The target is an HPr-rel-A system PqqD family peptide chaperone from Oxalobacteraceae.

Target sequence: MSKPMIWHIISPLSLHMRVWGNEAVAYDALSGNTHLLSLAAAQVLAKIREAPAHAASLAQVLTDLAPGESIDESHAKLEAILAELAGIFLITPAAP

Starting nanobody binder, numbered sequentially along the chain: QVQLVESGGGLVQAGGSLRLSCAASGSISSAIFAGWYRQAPGKQRELVAAISRTGRTAYADSVKGRFTLSRDNAKNTVYLQMNSLKPEDTAVYYCNVLSRRQYWGQGTQVTVSS

Predicted complex (target, then binder):
């Protein structure tokens, strides 16, 4: 049981997003909450919304946004973003 | 490795109450979230209620106002108080904890008769 977690939207029909400049708003009808997201978090969330995704492809989203950052910096940012999005109930890993 | 053990399911008449418990073999205070999913026959598993590390909660619309999720970090246990139960709440209820990995309990059956 290796660790290729595939991230997906908890409730895809409940999630609505709008993007402005460097920020985005996500509305989640499941919780009734509105969330202000950084551009990085919004791009990660949008990528997952297109299709369930592994961490490797999501890290590429961050590399594309900040090409001067090291690979380690991009992975650390990704881990923080994934924890944030999961902790507000927008994403979770797929069930086995 | 975290093991999750659910208890508290059973048969109850509509309008009744049940309290589900999920005891974790390790600390759940740092988990990204912990909570309950359910799966009715022929349906997909759906989120019922979850609580984040910071205590924020989310509930499915179908259970808001009737179900209350709570957590006891000292006992590594998550509870689901289910009131005003309806036949539509009949399902297998699964405890779920998300941390480095996603952990699932074996499921506990809840059956609500009319």
């Amino acid at each position: 049981m290796s660790k290729p977690m595939i991230w997906h939207i908890i409730s895809p029909l409940s999630l609505h997003m709008r993007v402005w400049g460097n920020e985005a708003v996500a509305y989640d009808a499941l919780s009734g909450n509105t969330h202000l997201l950084s551009l990085a978090a919004a791009q990660v969330l949008a990528k997952i919304r297109e299709a369930p995704a592994h961490a490797a492809s999501l890290a590429q989203v961050l590399t594309d946004l900040a090409p001067g950052e090291s690979i380690d910096e991009s992975h650390a940012k990704l881990e923080a973003i994934l924890a944030e999005l999961a902790g507000i109930f927008l994403i979770t890993p797929a069930a086995p | 490795q975290v093991q999750l053990v659910e208890s508290g399911g059973g048969l109850v008449q509509a309008g009744g109450s049940l309290r589900l418990s999920c005891a974790a073999s390790g600390s759940i205070s740092s988990a990204i979230f912990a909570g309950w999913y359910r799966q009715a026959p022929g349906k997909q598993r759906e989120l019922v209620a979850a609580i984040s590390r910071t205590g924020r909660t989310a509930y499915a619309d179908s259970v808001k106002g009737r179900f209350t999720l709570s957590r006891d970090n000292a006992k590594n246990t998550v509870y689901l108080q289910m009131n005003s139960l309806k036949p539509e709440d009949t399902a297998v209820y699964y405890c779920n904890v998300l941390s480095r990995r996603q952990y699932w309990g074996q499921g506990t059956q809840v059956t609500v008769s009319s």

All structures and changes in binding described here are predictions, not measurements.

Q: Binder residue L98, in CDR3, rests against target P93. What does L98V do?

A: It scores far below the starting design, which remains the template, the best design so far and the basis for the next trial. No reliable pose emerges, so the new contacts are unknown. Valine is shorter and branches closer to the backbone, and it may fail to reach the proline.

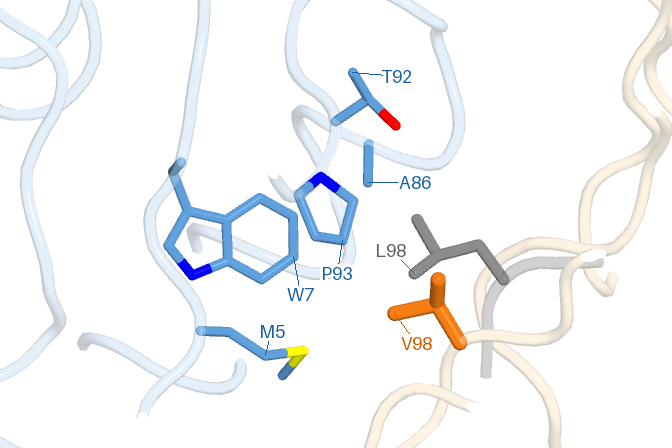
L98V near target W7 and P93, with the old side chain gray, the new one orange and target residues blue. Only one of the repeated predictions is pictured each time, with dashes for its possible hydrogen bonds; the text follows the consensus of the predictions, so the two can differ.

Q: In CDR2, the binder's A50 touches target F89. How does A50L fare?

A: The edit is computed to be favorable and enters the template. L50 still meets F89, although binder R56 loses that ring and binder F33 loses target T92. The larger hydrophobic side chain probably covers the aromatic surface better than a methyl group can.

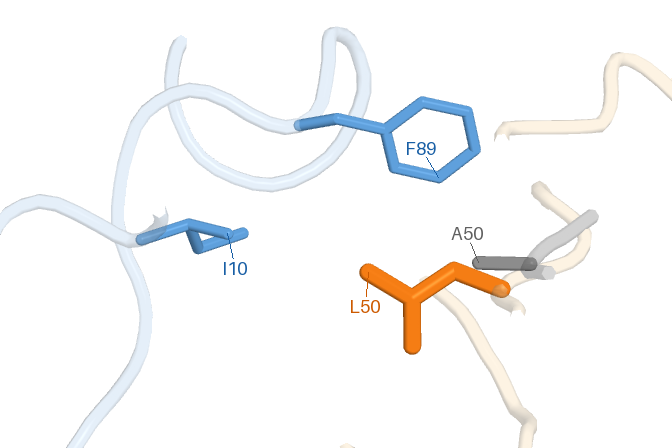
A50L beside target I10 and F89.

Q: R101, in the binder's CDR3, only grazes target S2. What follows from R101K?

A: The variant scores about level with the template and is not kept. Lysine makes no lasting contact with the target. Exchanging one positive side chain for another at the rim likely matters little.

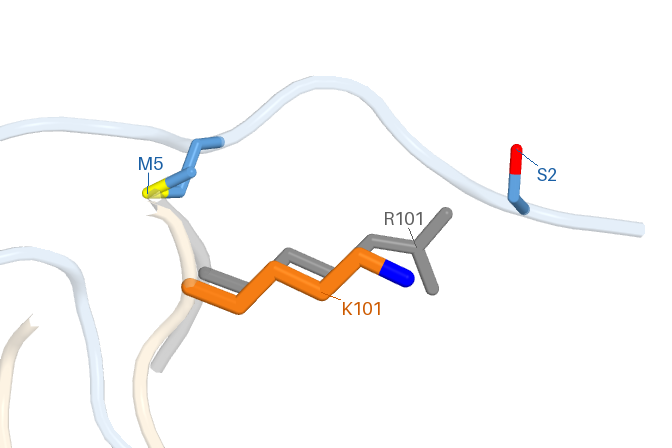
R101K with target S2 and M5.

Q: The binder's F33, in CDR1, lies against target A86 and F89, while its R100, in CDR3, brushes target M5. What happens with F33I and R100S together?

A: The pair is computed to be neutral, so the template stands. I33 touches target A86, G87 and F89, S100 still brushes M5, and binder R56 regains F89. The ring at position 33 seems dispensable, though the edits could be offsetting each other.

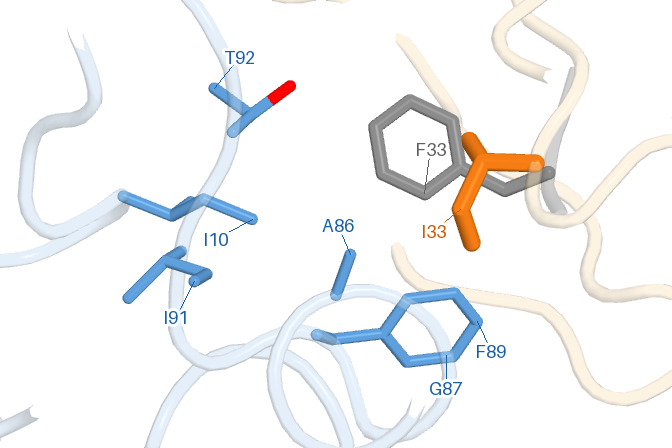
F33I among target A86, G87 and F89.

Q: What if the same F33, next to target A86 and F89, undergoes F33T?

A: This design scores far above the template and replaces it. T33 keeps only the contact with F89, and binder R56 returns to that ring. A compact, partly polar side chain may let the neighboring loops settle around F89, but the contacts alone do not explain so large a gain.

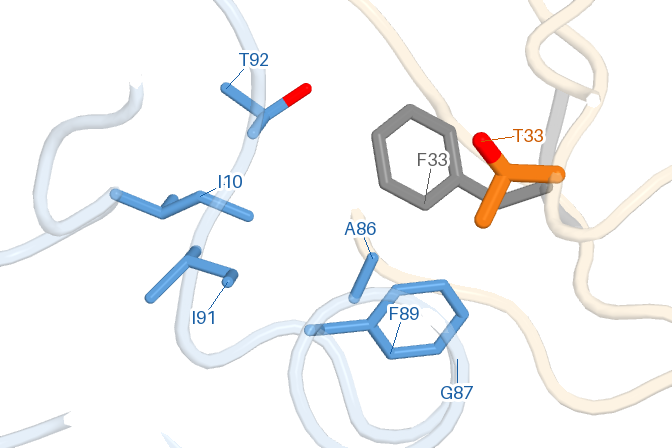
F33T facing target A86, G87 and F89.

Q: Binder T33 now sits against target F89. How does T33V, which trades a hydroxyl for a methyl group, compare?

A: It is computed to be unfavorable, and T33 stays. Valine also touches F89 and has nearly the same shape. That suggests the hydroxyl is useful, perhaps because the spot is partly exposed to water, although no hydrogen bond from it to the target is seen.

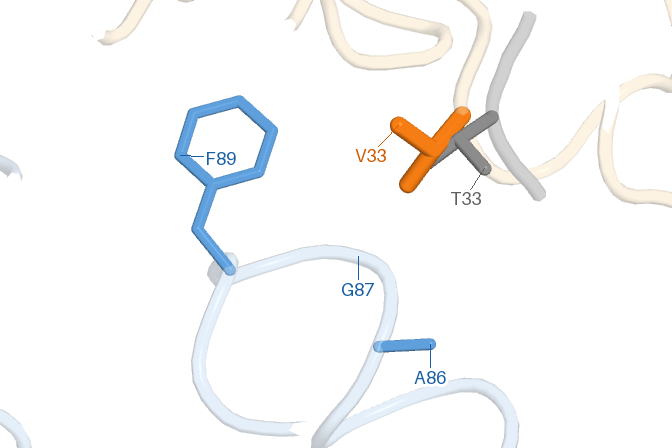
T33V next to target A86, G87 and F89.

Q: The binder's S30, in CDR1, has no stable partner on the target, and its L50 meets target F89. What comes of S30N with L50A?

A: Together they score below the template and are dropped. N30 also finds no partner and A50 still touches F89, while binder S52 and R56 pick up target G87 and I88, respectively. Losing leucine is the likely cost, given the earlier A50L trial, but an effect of S30N cannot be excluded.

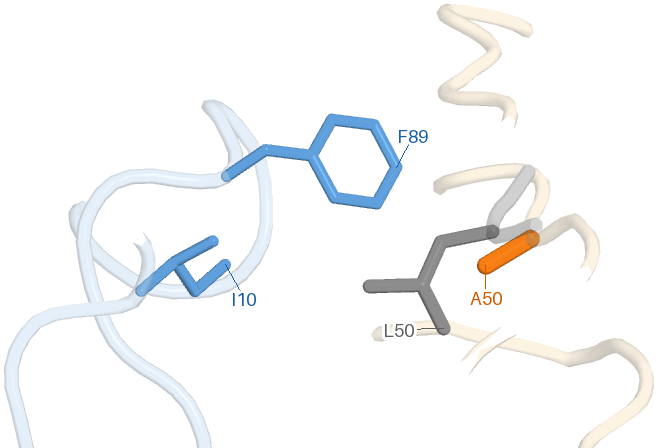
L50A with target I10 and F89.

Q: T57, in the binder's CDR2, makes only glancing contact with target F89. Does T57A matter?

A: The computed effect is negligible, and the template keeps T57. Alanine is just as marginal to F89. Elsewhere, binder K64 gains a hydrogen bond to the backbone of target L30 and binder R56 leaves F89, changes that may balance out.

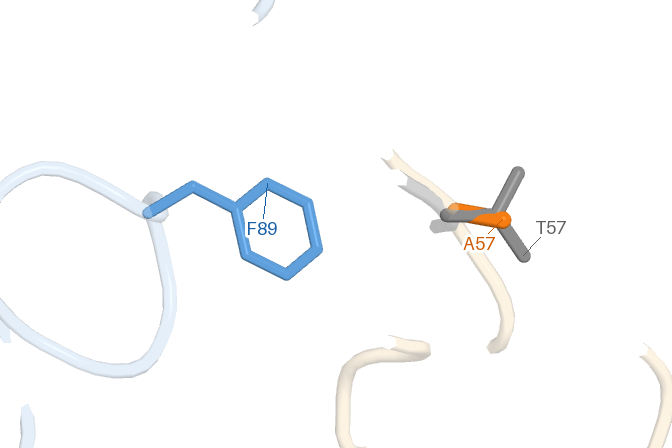
T57A near target F89.

Q: Binder S52, also in CDR2, packs against target F89. What is the effect of S52H?

A: It is computed to be strongly unfavorable and is discarded. The complex cannot be placed with confidence, so any reason is tentative. A histidine ring may need more room than the site offers.

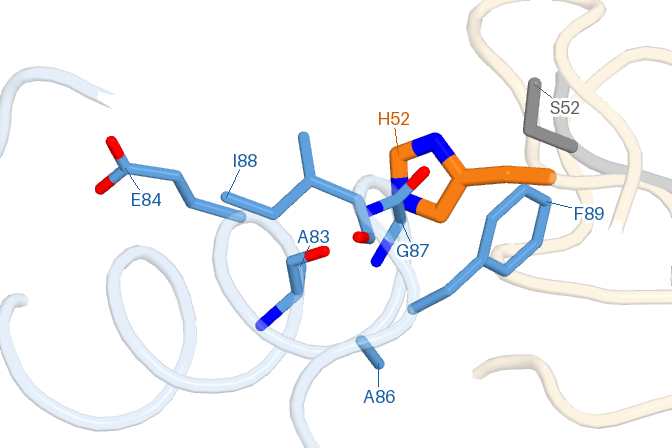
S52H laid onto the earlier design's pose, near target G87, I88 and F89.

Q: In the present template, binder R101 skims both S2 and M5 of the target. How does R101K fare in this setting?

A: It scores on a par with the template, which retains arginine. Lysine skims the same residues, consistent with a peripheral position where either side chain serves.

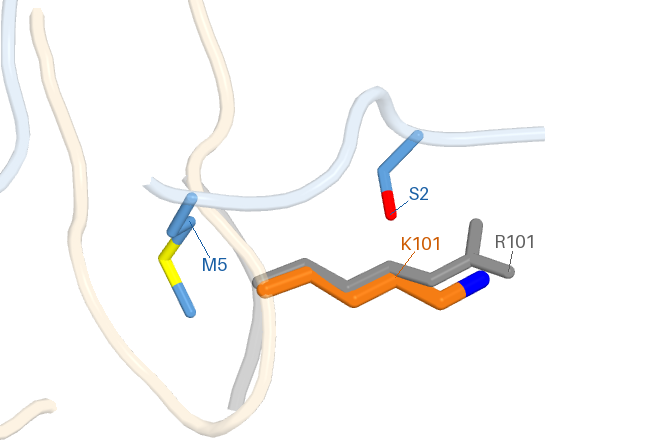
R101K alongside target S2 and M5.

Q: Binder L50 leans on target F89. Where does L50V leave the design?

A: It scores far below the template, so L50 stays. There is no trustworthy pose to inspect. Size alone is an unlikely explanation, since the smaller alanine does support a pose. Valine's branching near the backbone may crowd the site without supplying leucine's reach.

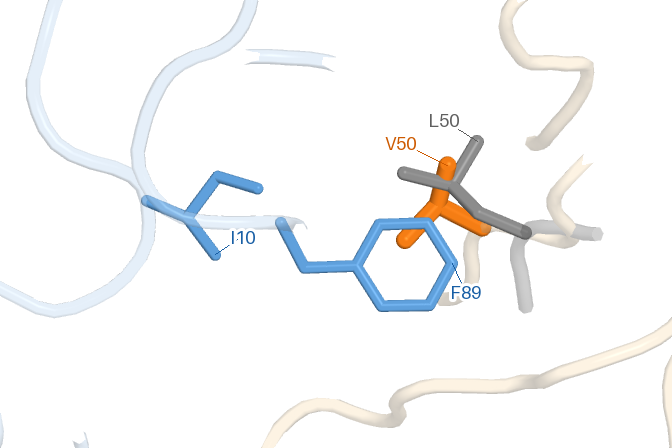
L50V close to target I10 and F89.

Q: The binder's R56 and A58, both in CDR2, each touch target F89. What do R56D and A58L do together?

A: The pair is computed to be favorable, and both edits join the template. D56 stays against F89, while L58 reaches target I10, L30 and S31 as well as F89. Wider hydrophobic packing is a plausible reason, but the charge reversal at position 56 could also contribute, and neither edit is tested alone.

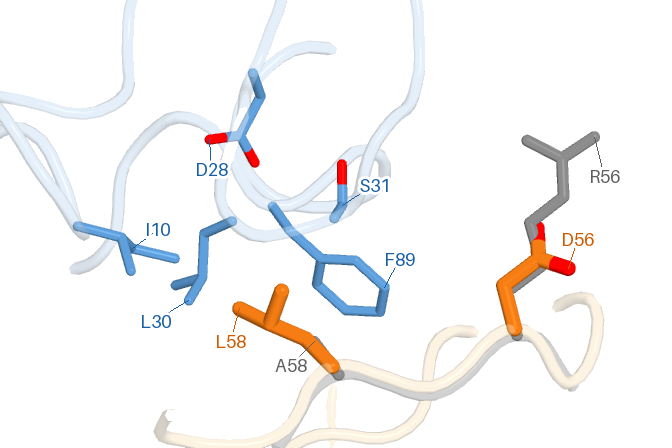
A58L and R56D with target I10, L30, S31 and F89.

Q: Binder L58 spans target I10, L30, S31 and F89. What does L58Y bring?

A: The result scores far below the template and is set aside. The binder shifts its pose, placing Y58 against target M5, W7 and P93 instead. Tyrosine's rigid ring is probably too large for the space leucine occupies.

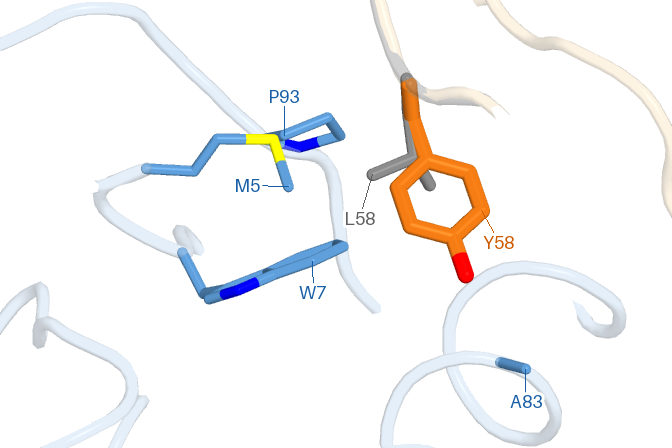
L58Y with the old binder laid onto the new pose, near target M5, W7 and P93.

Q: Binder S52 still adjoins target F89. How does the design respond to S52R?

A: This edit is computed to be highly unfavorable, and serine remains. R52 touches F89 and hydrogen-bonds to the backbone of target G87. Binder Y37 gains a hydrogen bond to target T92, but binder D56 loses F89. As with histidine, bulk here may disturb the fit around F89, at a cost the new bonds do not repay.

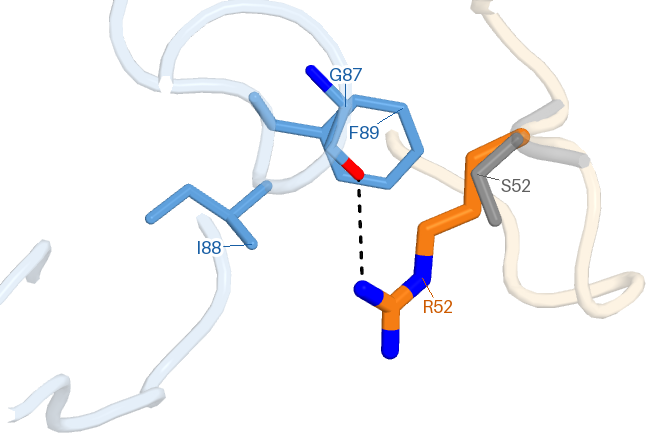
S52R beside target G87, I88 and F89.

Q: Binder L50 contacts target F89, and binder L98 now lies against target W7 and P93. What results from combining L50V and L98Y?

A: The combination scores far below the template and is not carried forward. V50 still meets F89, while Y98 touches target W7 and A86 but leaves P93. Binder Y37 trades its packing against target A95 for a hydrogen bond to T92, and binder R100 loses its salt bridge with target E79. L50V alone was already very costly, so the share due to Y98 is unclear.

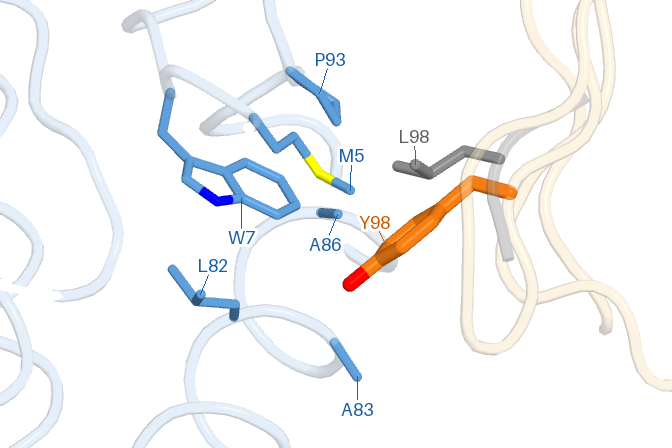
L98Y amid target W7, A86 and P93.

Q: With binder L50 against target F89, and binder Y59 in CDR2 just reaching target L30, what do L50M and Y59F change?

A: The variant scores about even with the template, which is unchanged. M50 contacts target I10, F89 and T92, and F59 remains at the fringe of L30. Methionine appears to be a workable substitute for leucine, being long and hydrophobic, though its wider contacts bring no evident gain in this pair.

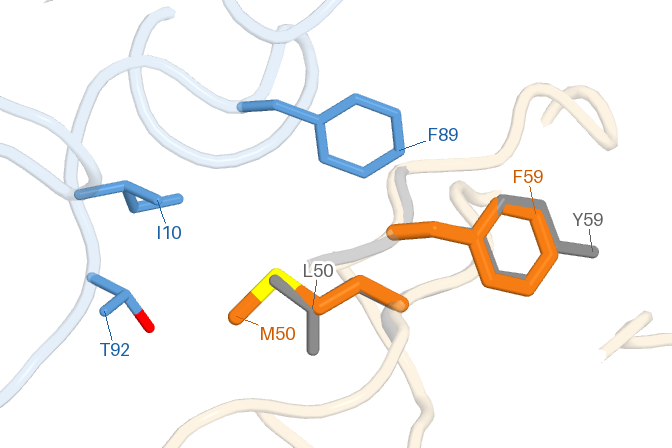
L50M and Y59F with target I10, F89 and T92.

Q: Binder Y59 has only that faint contact with target L30. What does Y59F do by itself?

A: It is computed to be neutral and is not adopted. F59 grazes L30 as tyrosine does, so the hydroxyl seems unimportant. This also suggests that L50M was close to neutral in the previous trial.

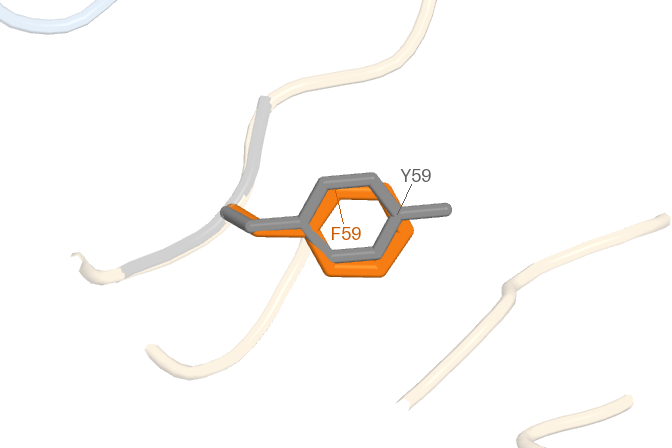
Y59F, with no target residue close enough to be drawn.

The best design overall is the template carrying F33T, A50L, R56D and A58L. It scores far above the starting design, and its interface is predicted with confidence.

Final sequence: QVQLVESGGGLVQAGGSLRLSCAASGSISSAITAGWYRQAPGKQRELVALISRTGDTLYADSVKGRFTLSRDNAKNTVYLQMNSLKPEDTAVYYCNVLSRRQYWGQGTQVTVSS

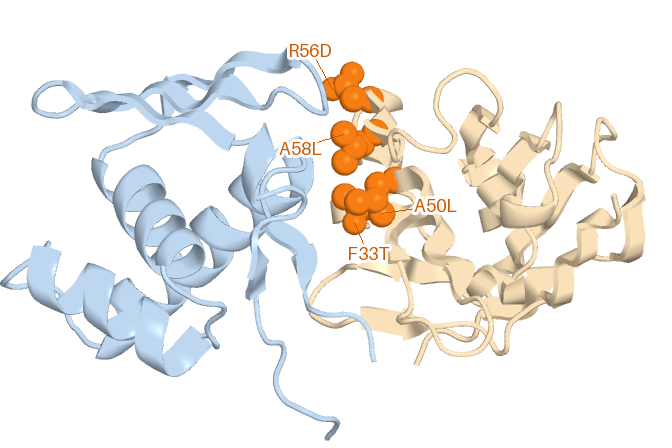
The final complex, with the target pale blue, the binder pale orange and the side chains that differ from the start as orange spheres.

The predictions favor a binder that fits closely around target F89, using its positions 33, 50, 52, 56 and 58. At 33, small, polar threonine is preferred to phenylalanine, isoleucine or valine. Position 50 suits a long hydrophobic side chain, leucine or apparently methionine, and 52 does best as a small serine. Leucine at 58 extends the packing to target I10, L30 and S31, and is favored together with aspartate at 56.

A second modelled patch sets binder L98 against target W7 and P93, with the binder's framework residues Y37, R45 and W104 along the target's C-terminal A95 and P96. Binder I32 adds packing against target A83 and A86. The polar links are a salt bridge from binder R100 to target E79 and hydrogen bonds from binder K64 and Q102 to the backbone of target L30 and A94, respectively. Among these residues, only L98 is tested alone, and the predictions favor keeping it.

The predictions argue against valine at 50 or 98, bulky side chains at 52 and tyrosine at 58, and they show little return from modest edits at 57, 59 and 101. Extra contacts or hydrogen bonds do not by themselves improve predicted binding, which seems to depend more on side chains of suitable size and shape around target F89.